# Shaping a nanobody against YjaB

The target is YjaB, a putative N-acetyltransferase from Actinomycetes.

Target sequence: MTLLIRPARPDEAAELTELALRSKAHWGYDAAFLARCRSELTLTPSDVAARLVWVAERDGRPVGLLVLGGEPPELELDMLFVDPPAIGTGAGRVLFEHAVATALAAGARRLWIEADPGAEPFYRHVGAVPAGTSVSPSTGRELPRLRYDLGTSPGLGSGA

Starting nanobody: QVQLQESGGGLVQAGGSLRLSCAASGSTDGILLMGWYRQAPGKEREFVAAITLSGSTVYADSVKGRFTISRDNAKNTVYLQMNSLKPEDTAVYYCAVRMRGDPPSLYWGQGTQVTVSS

Folding the sequences together gives this model.
């Protein structure tokens, strides 16, 4: 199965917001909690036009969403969501690979991640390391903070 | 351990083309992405292009539209097609492989010289 990664279009903002909410809801959060998250998960057409927003697409349909924030050399993985029917198909890994490639092209040294606790094992598996905790402004919940280092030995003489 | 072997560098006139190759061998199962960097004399090594296992590509702004990265999965080989070359593209070009893991590892080739004459 082949996933295509492409920039999001501004007219997809509402659809991508709903994808993010479905993905968040998949992990068993109740409606009250999701209501508190809605503002932070909402994308507007202006957001899509102004930010680094990418879509994983299968059969012409969005199945995943990636949003990068921050400024080089310290970028942030603001959103990485997979539509529930596509969970287990590798879409999350493909989006993370794209995030790393995009961060490299932007000149970043590090990619920071504030992960849902349920997602921490995924980020650990792909190579992010624990780097403390943070507090969600919208929910007050303490979240794992992770760091993905983009280059630790870039110099001459480091080798194969 | 991953071993990388680059080829395809050389001397070319401005406006010309070259194709670089990088073959990966050894323990390749953990590859996150493959790419190219370059280092001009007196400058720091800079990102050129990368391709993920899924085929997603990214490029530095300075090469967008002129360079194309691709790969042959059967040969574990990545290519950099460089068109419309300019003197400022003169550099040693390094293949790089980023492996997933904790911590992630970055492996480099030995480099291949590209010289673009005006």
């Amino acid at each position: 199965m082949t996933l295509l990664i492409r920039p999001a279009r501004p007219d997809e903002a509402a659809e991508l917001t709903e994808l993010a909410l479905r993905s968040k809801a998949h992990w068993g959060y109740d409606a009250a909690f999701l209501a508190r998250c809605r503002s932070e998960l909402t994308l507007t057409p202006s957001d899509v036009a102004a930010r680094l927003v990418w879509v994983a697409e299968r059969d012409g349909r969005p199945v995943g969403l990636l949003v990068l924030g921050g400024e080089p050399p310290e970028l942030e993985l603001d959103m990485l969501f997979v539509d529930p029917p596509a969970i287990g198909t590798g879409a999350g890994r493909v989006l993370f690979e794209h995030a790393v490639a995009t961060a490299l092209a932007a000149g970043a040294r590090r990619l920071w991640i504030e992960a849902d606790p349920g997602a921490e094992p995924f980020y650990r598996h792909v190579g992010a390391v624990p780097a403390g905790t943070s507090v969600s402004p919208s929910t007050g919940r303490e979240l794992p903070r992770l760091r993905y280092d983009l280059g630790t030995s870039p110099g001459l003489g480091s080798g194969a | 351990q991953v071993q990388l072997q680059e080829s395809g560098g050389g001397l070319v006139q401005a406006g010309g083309s070259l194709r670089l190759s990088c073959a990966a061998s050894g323990s390749t199962d953990g590859i996150l992405l493959m790419g190219w960097y370059r280092q001009a004399p007196g400058k720091e090594r800079e990102f050129v292009a990368a391709i993920t296992l899924s085929g997603s590509t990214v490029y530095a702004d300075s090469v967008k539209g002129r360079f194309t990265i691709s790969r042959d999965n059967a040969k574990n080989t990545v290519y950099l097609q460089m068109n419309s070359l300019k003197p400022e593209d003169t550099a040693v070009y390094y293949c790089a492989v980023r492996m997933r893991g904790d911590p992630p590892s970055l492996y480099w080739g030995q480099g291949t010289q590209v010289t673009v004459s005006s």

The site centres on a target helix running through Arg93, Glu97, Val100 and Leu104, with Val126 and the stretch around Tyr148 nearby. Numbering is sequential along each chain, not an antibody scheme. All structures and outcomes here are computed, and none has been measured. Swaps are always in the nanobody, and each trial builds on the best design so far, the incumbent.

## 1. L32Y, L53W, R100A and P104Y

Binder Leu32 rests on target Glu97 and Val100, Leu53 grazes Glu97, Arg100 sits near the like-charged Arg93, and Pro104 meets Gly127 and Tyr148. Do these swaps compromise predicted recognition?

Result: Yes, severely. No reliable pose emerges. Three added aromatic rings may crowd the interface, but no single swap can be blamed.

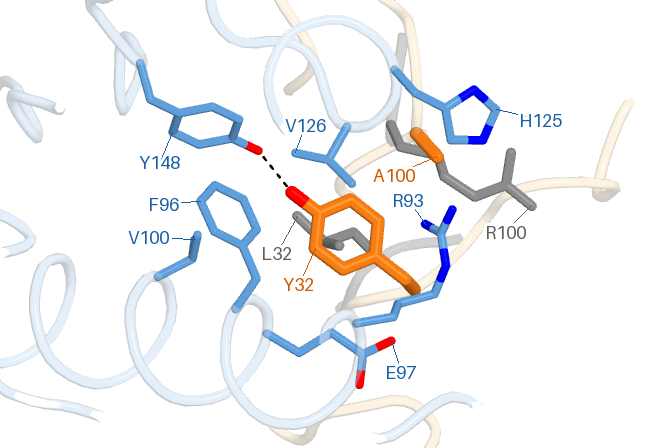
L32Y and R100A near target Arg93, Glu97 and Val100, with old side chains gray, new ones orange and target residues blue. In every panel, a dashed line is a polar contact in that particular model; the description keeps to bonds found in a majority of the models.

## 2. S54R

Binder Ser54, in CDR2, lies against target Val94. Were it arginine, how would the nanobody fare?

Result: Likely far worse than the incumbent. The model cannot place it confidently. A long, positive side chain probably suits neither the space beside Val94 nor the nearby target Arg93.

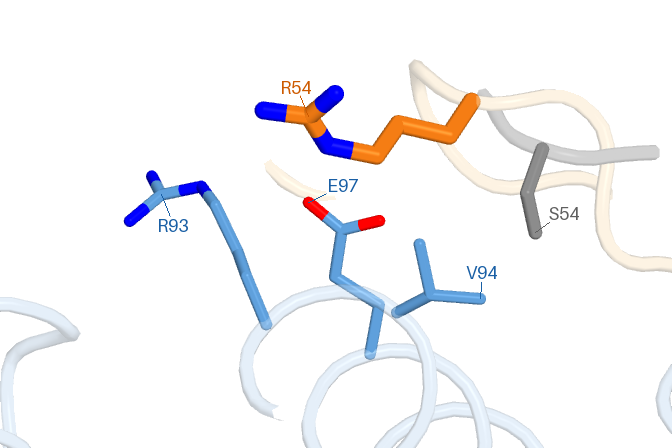
S54R with target Arg93, Val94 and Glu97.

## 3. L32K and Y59R

Binder Leu32 covers target Glu97 and Val100, while Tyr59 brushes Ala105. Would you keep this variant or drop it?

Result: Drop it; predicted binding suffers badly. The pose becomes uncertain. Lysine might pair with Glu97, but charge beside the nonpolar Val100 could be costly, and Y59R may contribute.

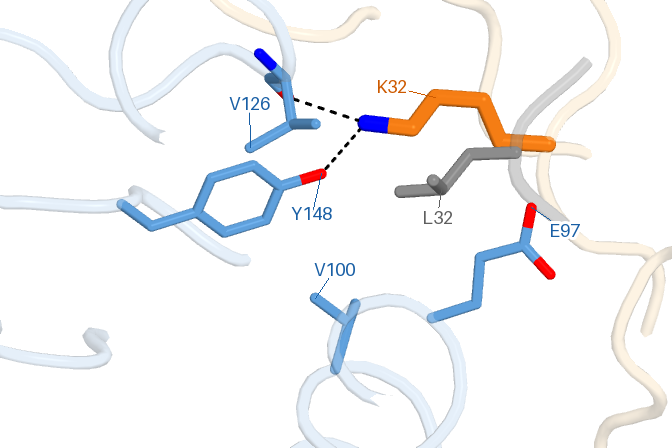
L32K with target Glu97, Val100, Val126 and Tyr148.

## 4. L32R and D102F

Binder Leu32 again starts on target Glu97 and Val100, and Asp102 only skims Val129. What do these swaps do to predicted affinity?

Result: They lower it sharply. No dependable pose appears. Position 32 may dislike charge, though the new phenylalanine could also be responsible.

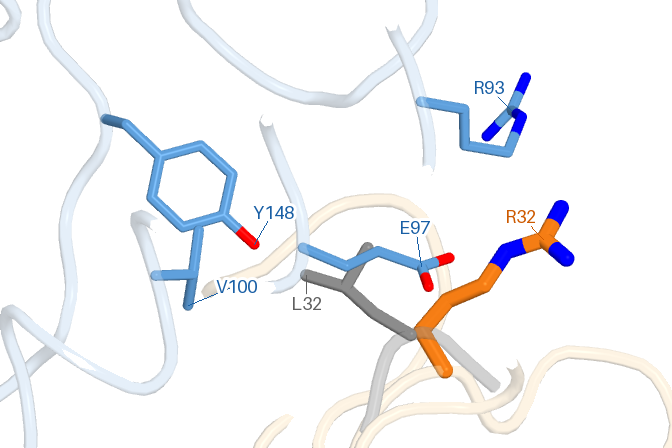
L32R with target Arg93, Glu97, Val100 and Tyr148.

## 5. L32F, L33F, V58T and R100K

Binder Leu32, Leu33 and Val58 line the target helix between Glu97 and Ala105, and Arg100 neighbours Arg93. Would these swaps count as affinity-maturing?

Result: No, predicted affinity erodes heavily. The complex is not modelled with confidence. Two adjacent rings may be too bulky, and lysine preserves the like charge near Arg93.

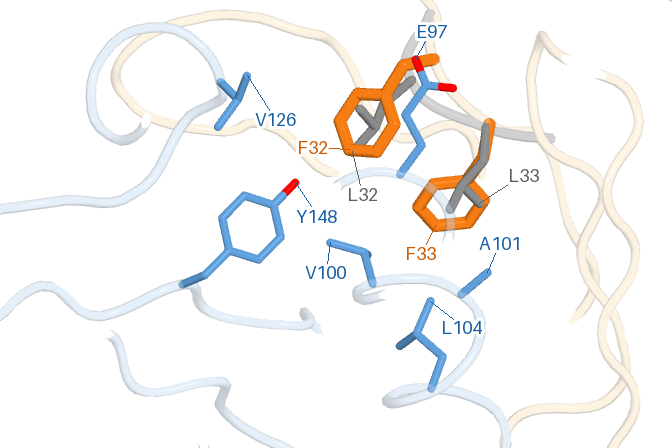
L32F and L33F with target Glu97, Val100, Ala101 and Leu104.

## 6. L33I, T52I, S56D and Y59T

Binder Leu33 touches target Val100, Ala101 and Leu104, and Thr52 meets Glu97. Ser56 contacts Ile5 and hydrogen-bonds to His98, while Tyr59 grazes Ala105. Is recognition compromised?

Result: Yes, greatly, by prediction. No convincing pose remains. Isoleucine brings a nonpolar group to Glu97 and aspartate a charge to Ile5, either of which might hurt.

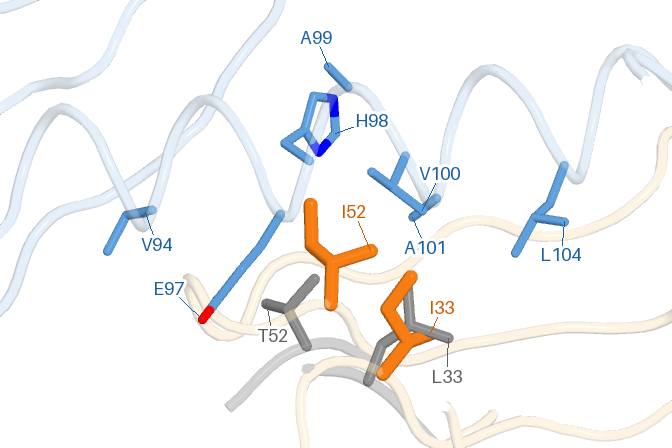
L33I and T52I, laid onto the earlier design's pose, with target Glu97, Val100, Ala101 and Leu104.

## 7. L32I, T52S, D102N and Y107D

Binder Leu32 and Thr52 share target Glu97, Asp102 skims Val129, and Tyr107 has no lasting contact. How would this variant fare?

Result: Likely on par with the incumbent, which stays. The pose moves: Ile32 only brushes target Tyr148, Ser52 grazes Glu97, and Asn102 lightly meets Arg124 and its neighbours. Binder Val58 trades Ala105 for Thr102, so gains may offset losses.

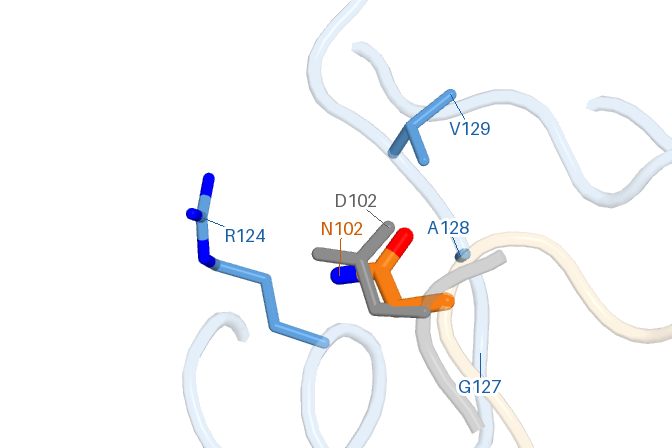
D102N with target Arg124, Gly127, Ala128 and Val129.

## 8. L53S

Binder Leu53 makes only glancing contact with target Glu97. Keep the serine variant or drop it?

Result: Keep it; predicted binding improves greatly, making this the incumbent. Ser53 hydrogen-bonds to Glu97 through both side chain and backbone. Giving the carboxylate a polar partner in place of a hydrocarbon probably outweighs binder Leu33 losing contact with Leu104.

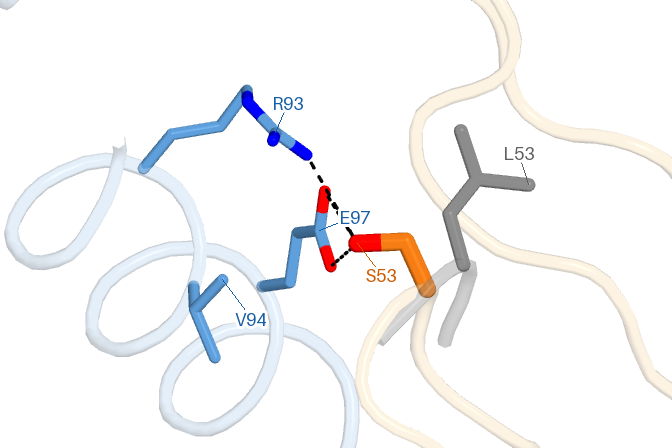
L53S with target Arg93, Val94 and Glu97.

## 9. R100Y and P104G

In CDR3, binder Arg100 rests on target Val126 close to the positive Arg93, and Pro104 lies on Gly127 and Tyr148. What happens to predicted affinity?

Result: It rises sharply, and both swaps join the incumbent. In a shifted pose, Tyr100 packs against Arg93, Glu97 and Val126 and hydrogen-bonds to Glu97, while Gly104 barely reaches the target. Binder Ser54 also bonds to Glu97, and Leu33 regains Leu104. Relieving charge repulsion plausibly helps, but glycine's flexibility may share the credit.

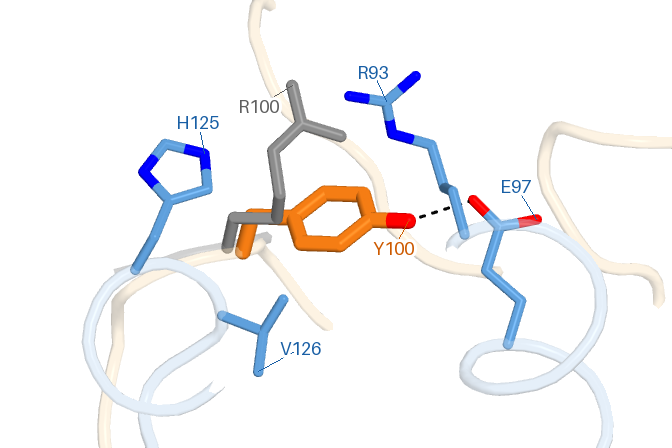
R100Y with target Arg93, Glu97, His125 and Val126.

## 10. Y100M

Binder Tyr100 spans target Arg93, Glu97 and Val126. Is methionine an affinity-maturing change?

Result: No, predicted affinity stays about flat, and tyrosine remains. The pose shifts, and Met100 contacts Arg93, His125 and Val126 without bonding to Glu97. A sizeable neutral side chain may be enough, though a new backbone bond from binder Ile31 to Arg93 could be compensating.

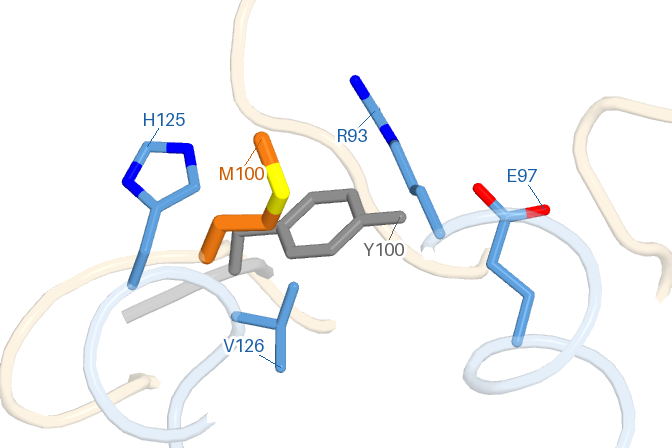
Y100M with target Arg93, Glu97, His125 and Val126.

## 11. L33I

Binder Leu33 nestles against target Val100, Ala101 and Leu104. Does its isomer compromise recognition?

Result: Yes, predicted recognition weakens. Ile33 keeps Val100 and Ala101 but misses Leu104, and binder Tyr100 stops packing against Glu97. Branching nearer the backbone may fit the helix less well. Losing Leu104 cannot be the whole story, since trial 8 tolerates that.

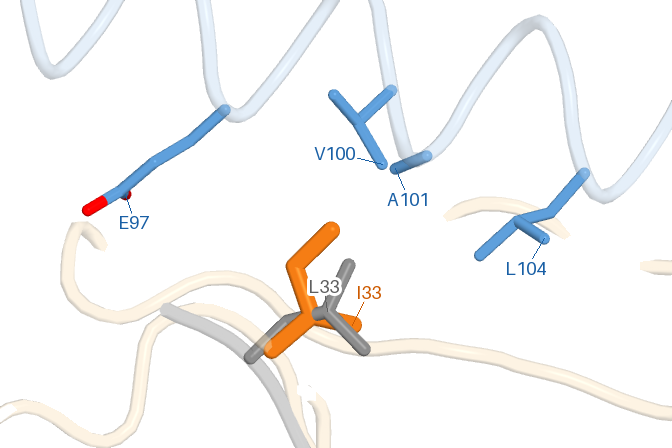
L33I with target Glu97, Val100, Ala101 and Leu104.

## 12. R98I

Binder Arg98 lies along target Tyr148 and Leu150 and hydrogen-bonds to the backbone of Asp149 and Leu150. How would isoleucine fare?

Result: Likely level with the incumbent, so arginine stays. Ile98 gives up those bonds and settles on target Leu104. Nonpolar packing apparently makes up for them.

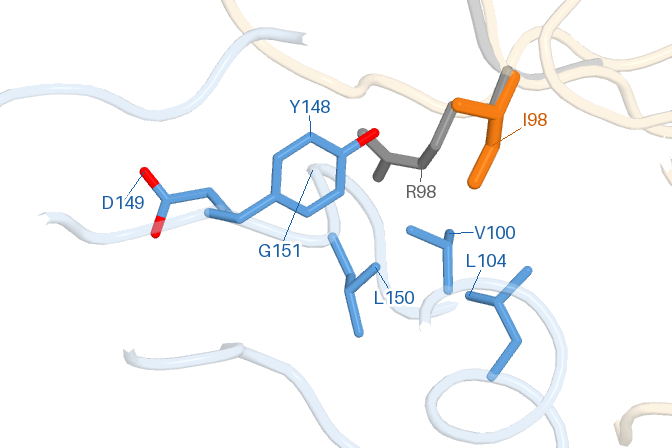
R98I with target Leu104, Tyr148, Asp149 and Leu150.

## 13. L32N, T52K, S54R and V58Q

Binder Leu32, Thr52 and Ser54 surround target Glu97, and Val58 sits on Ala101. Keep or drop?

Result: Drop it; predicted binding is far weaker. No trustworthy pose is found. S54R is already harmful alone in trial 2, and two nonpolar side chains turning polar may add to the damage.

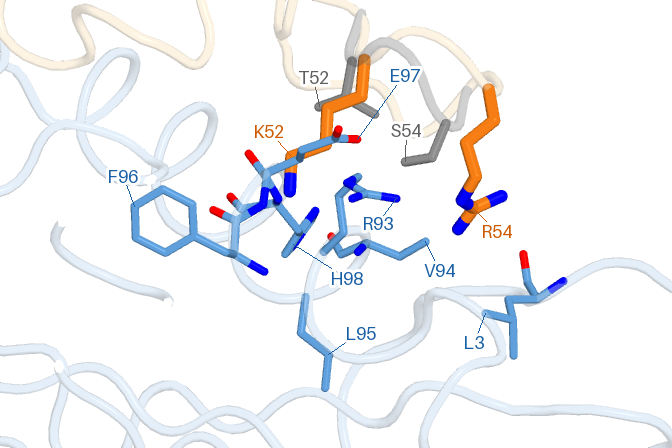
S54R and T52K, laid onto the earlier design's pose, with target Arg93, Val94, Glu97 and His98.

## 14. L32F and S105I

Binder Leu32 touches target Glu97 and Val100, while Ser105 has no regular partner. What does this pair do to predicted affinity?

Result: It lowers it steeply. Phe32 keeps both contacts and adds target Phe96, and Ile105 finds no steady partner. Binder Ser54 loses its bonds to Glu97 and Leu33 loses Leu104, but other contacts form, so the size of the drop is unexplained.

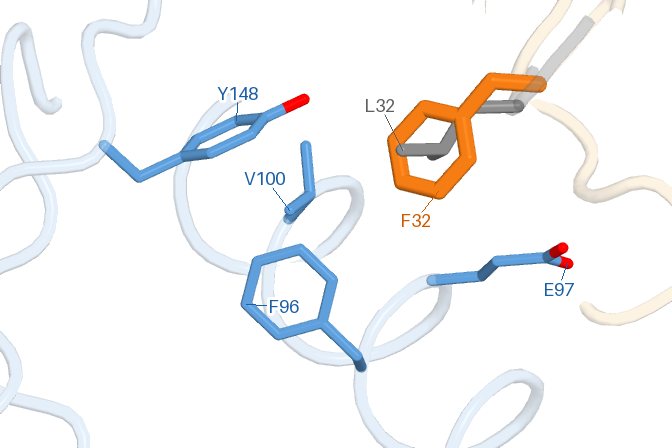
L32F with target Phe96, Glu97, Val100 and Tyr148.

## 15. L32F and S53R

Binder Leu32 leans on target Glu97 and Val100, and Ser53 hydrogen-bonds to Glu97. Do these swaps mature affinity?

Result: No, predicted affinity erodes badly. Phe32 holds leucine's contacts, but Arg53 hardly reaches Glu97 despite its opposite charge, and binder Leu33 slips off Val100 and Leu104. The lost serine bond is a plausible cause, though it is not isolated.

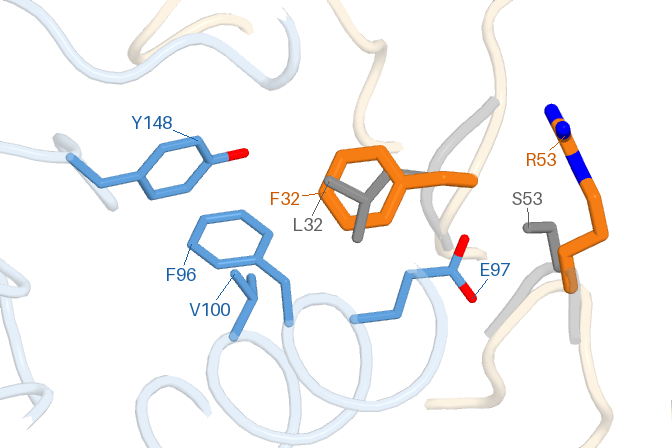
L32F and S53R with target Phe96, Glu97, Val100 and Tyr148.

## 16. V58T, R98T, P103R and L106V

Binder Val58 meets target Ala101, Arg98 bonds to the Asp149 and Leu150 backbone, Pro103 grazes Gly127, and Leu106 lacks a steady contact. Is recognition compromised?

Result: Yes, the predicted loss is large. In an altered pose, Thr58 keeps Ala101, Arg103 reaches Val129 and Val106 meets Gly151. Thr98 only brushes Tyr148, so it may lose arginine's bonds without gaining isoleucine's packing.

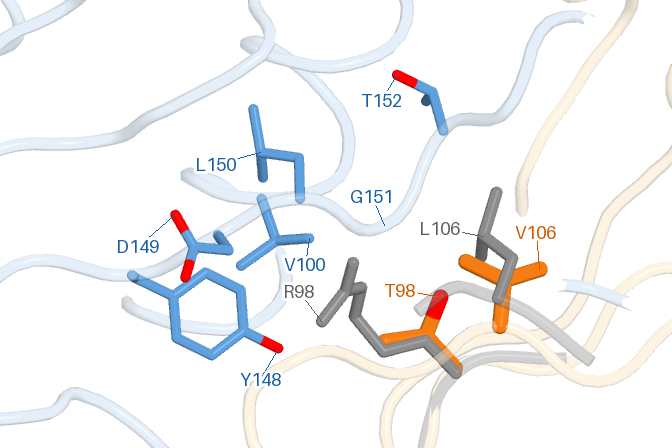
R98T and L106V with target Tyr148, Asp149, Leu150 and Gly151.

## 17. A50F, S54K, R98I and L106Y

Binder Ala50 skims target Ala101, Ser54 bonds to Glu97, Arg98 holds Tyr148 through Leu150, and Leu106 makes no lasting contact. How would this variant fare?

Result: Likely far worse than the incumbent. The pose shifts as Phe50 takes target Leu104 and binder Leu33 and Phe47 lose it. Lys54 keeps only Val94, while Ile98 and Tyr106 make faint contacts. Since R98I alone is neutral, crowding at 50 or charge at 54 seems a likelier cause.

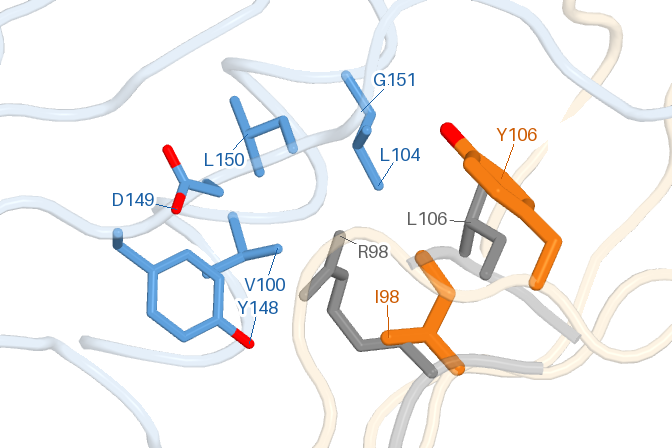
R98I and L106Y with target Val100, Leu104, Tyr148 and Leu150.

## 18. L32F, R98K, M99D and S105I

Binder Leu32 sits on target Glu97 and Val100, Arg98 bonds to the Asp149 and Leu150 backbone, and Met99 and Ser105 have no steady partners. Keep or drop?

Result: Keep it; predicted binding improves, giving a new incumbent. Phe32 retains leucine's contacts, and Lys98 packs against Val100 and Tyr148 while still bonding to the Leu150 backbone. Asp99 has no steady contact, and Ile105 grazes Leu150 and Gly151. Binder Ser54 loses its Glu97 bonds, as in trial 14, which differs only by lacking R98K and M99D. One or both of those therefore reverse the outcome, perhaps because lysine fits better beside Phe32.

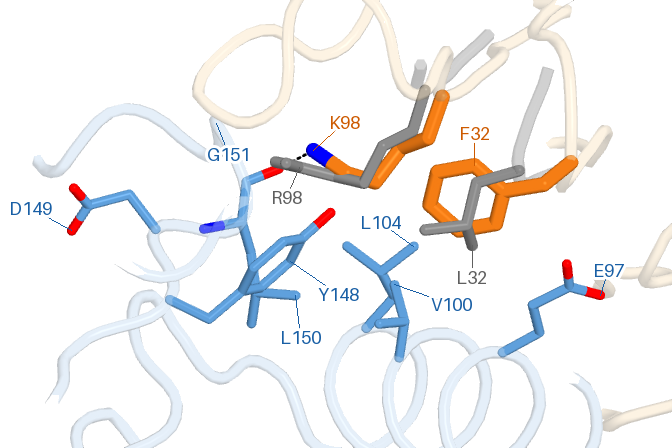
R98K and L32F with target Glu97, Val100, Tyr148 and Leu150.

## What this target wants

The best design carries L32F, L53S, R98K, M99D, R100Y, P104G and S105I, and is predicted to bind far better than the starting nanobody.

Final sequence: QVQLQESGGGLVQAGGSLRLSCAASGSTDGIFLMGWYRQAPGKEREFVAAITSSGSTVYADSVKGRFTISRDNAKNTVYLQMNSLKPEDTAVYYCAVKDYGDPGILYWGQGTQVTVSS

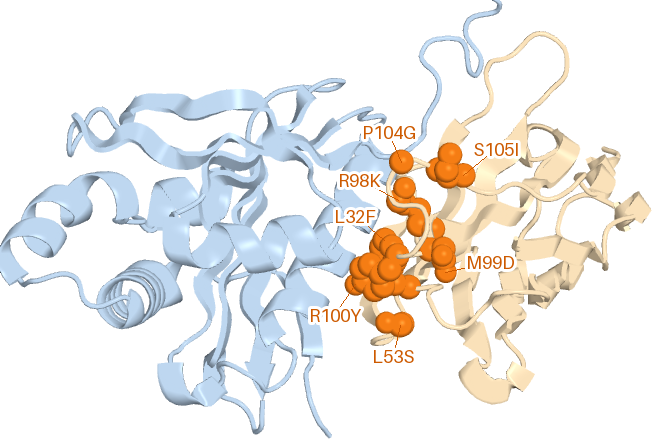
The final complex, with the target pale blue, the binder pale orange and side chains that differ from the start as orange spheres.

The predictions favor nonpolar cover for the target helix from Val100 to Ala105, supplied by binder positions 32, 33, 47 and 58. Leucine beats isoleucine at 33, and phenylalanine at 32 succeeds only alongside R98K and M99D.

Around target Val94, Glu97 and His98, they favor small polar side chains: Thr52, Ser54, Ser56 and especially Ser53, which hydrogen-bonds to Glu97. In CDR3, they favor a sizeable neutral residue at 100 against target Arg93 and Val126, tested here with Gly104. Position 98 accepts either backbone bonding near target Leu150 or nonpolar packing on Leu104.

They argue against long, positive side chains at binder positions 32, 53 and 54, although only S54R is tested alone. A nearby glutamate is not reason enough to add arginine or lysine.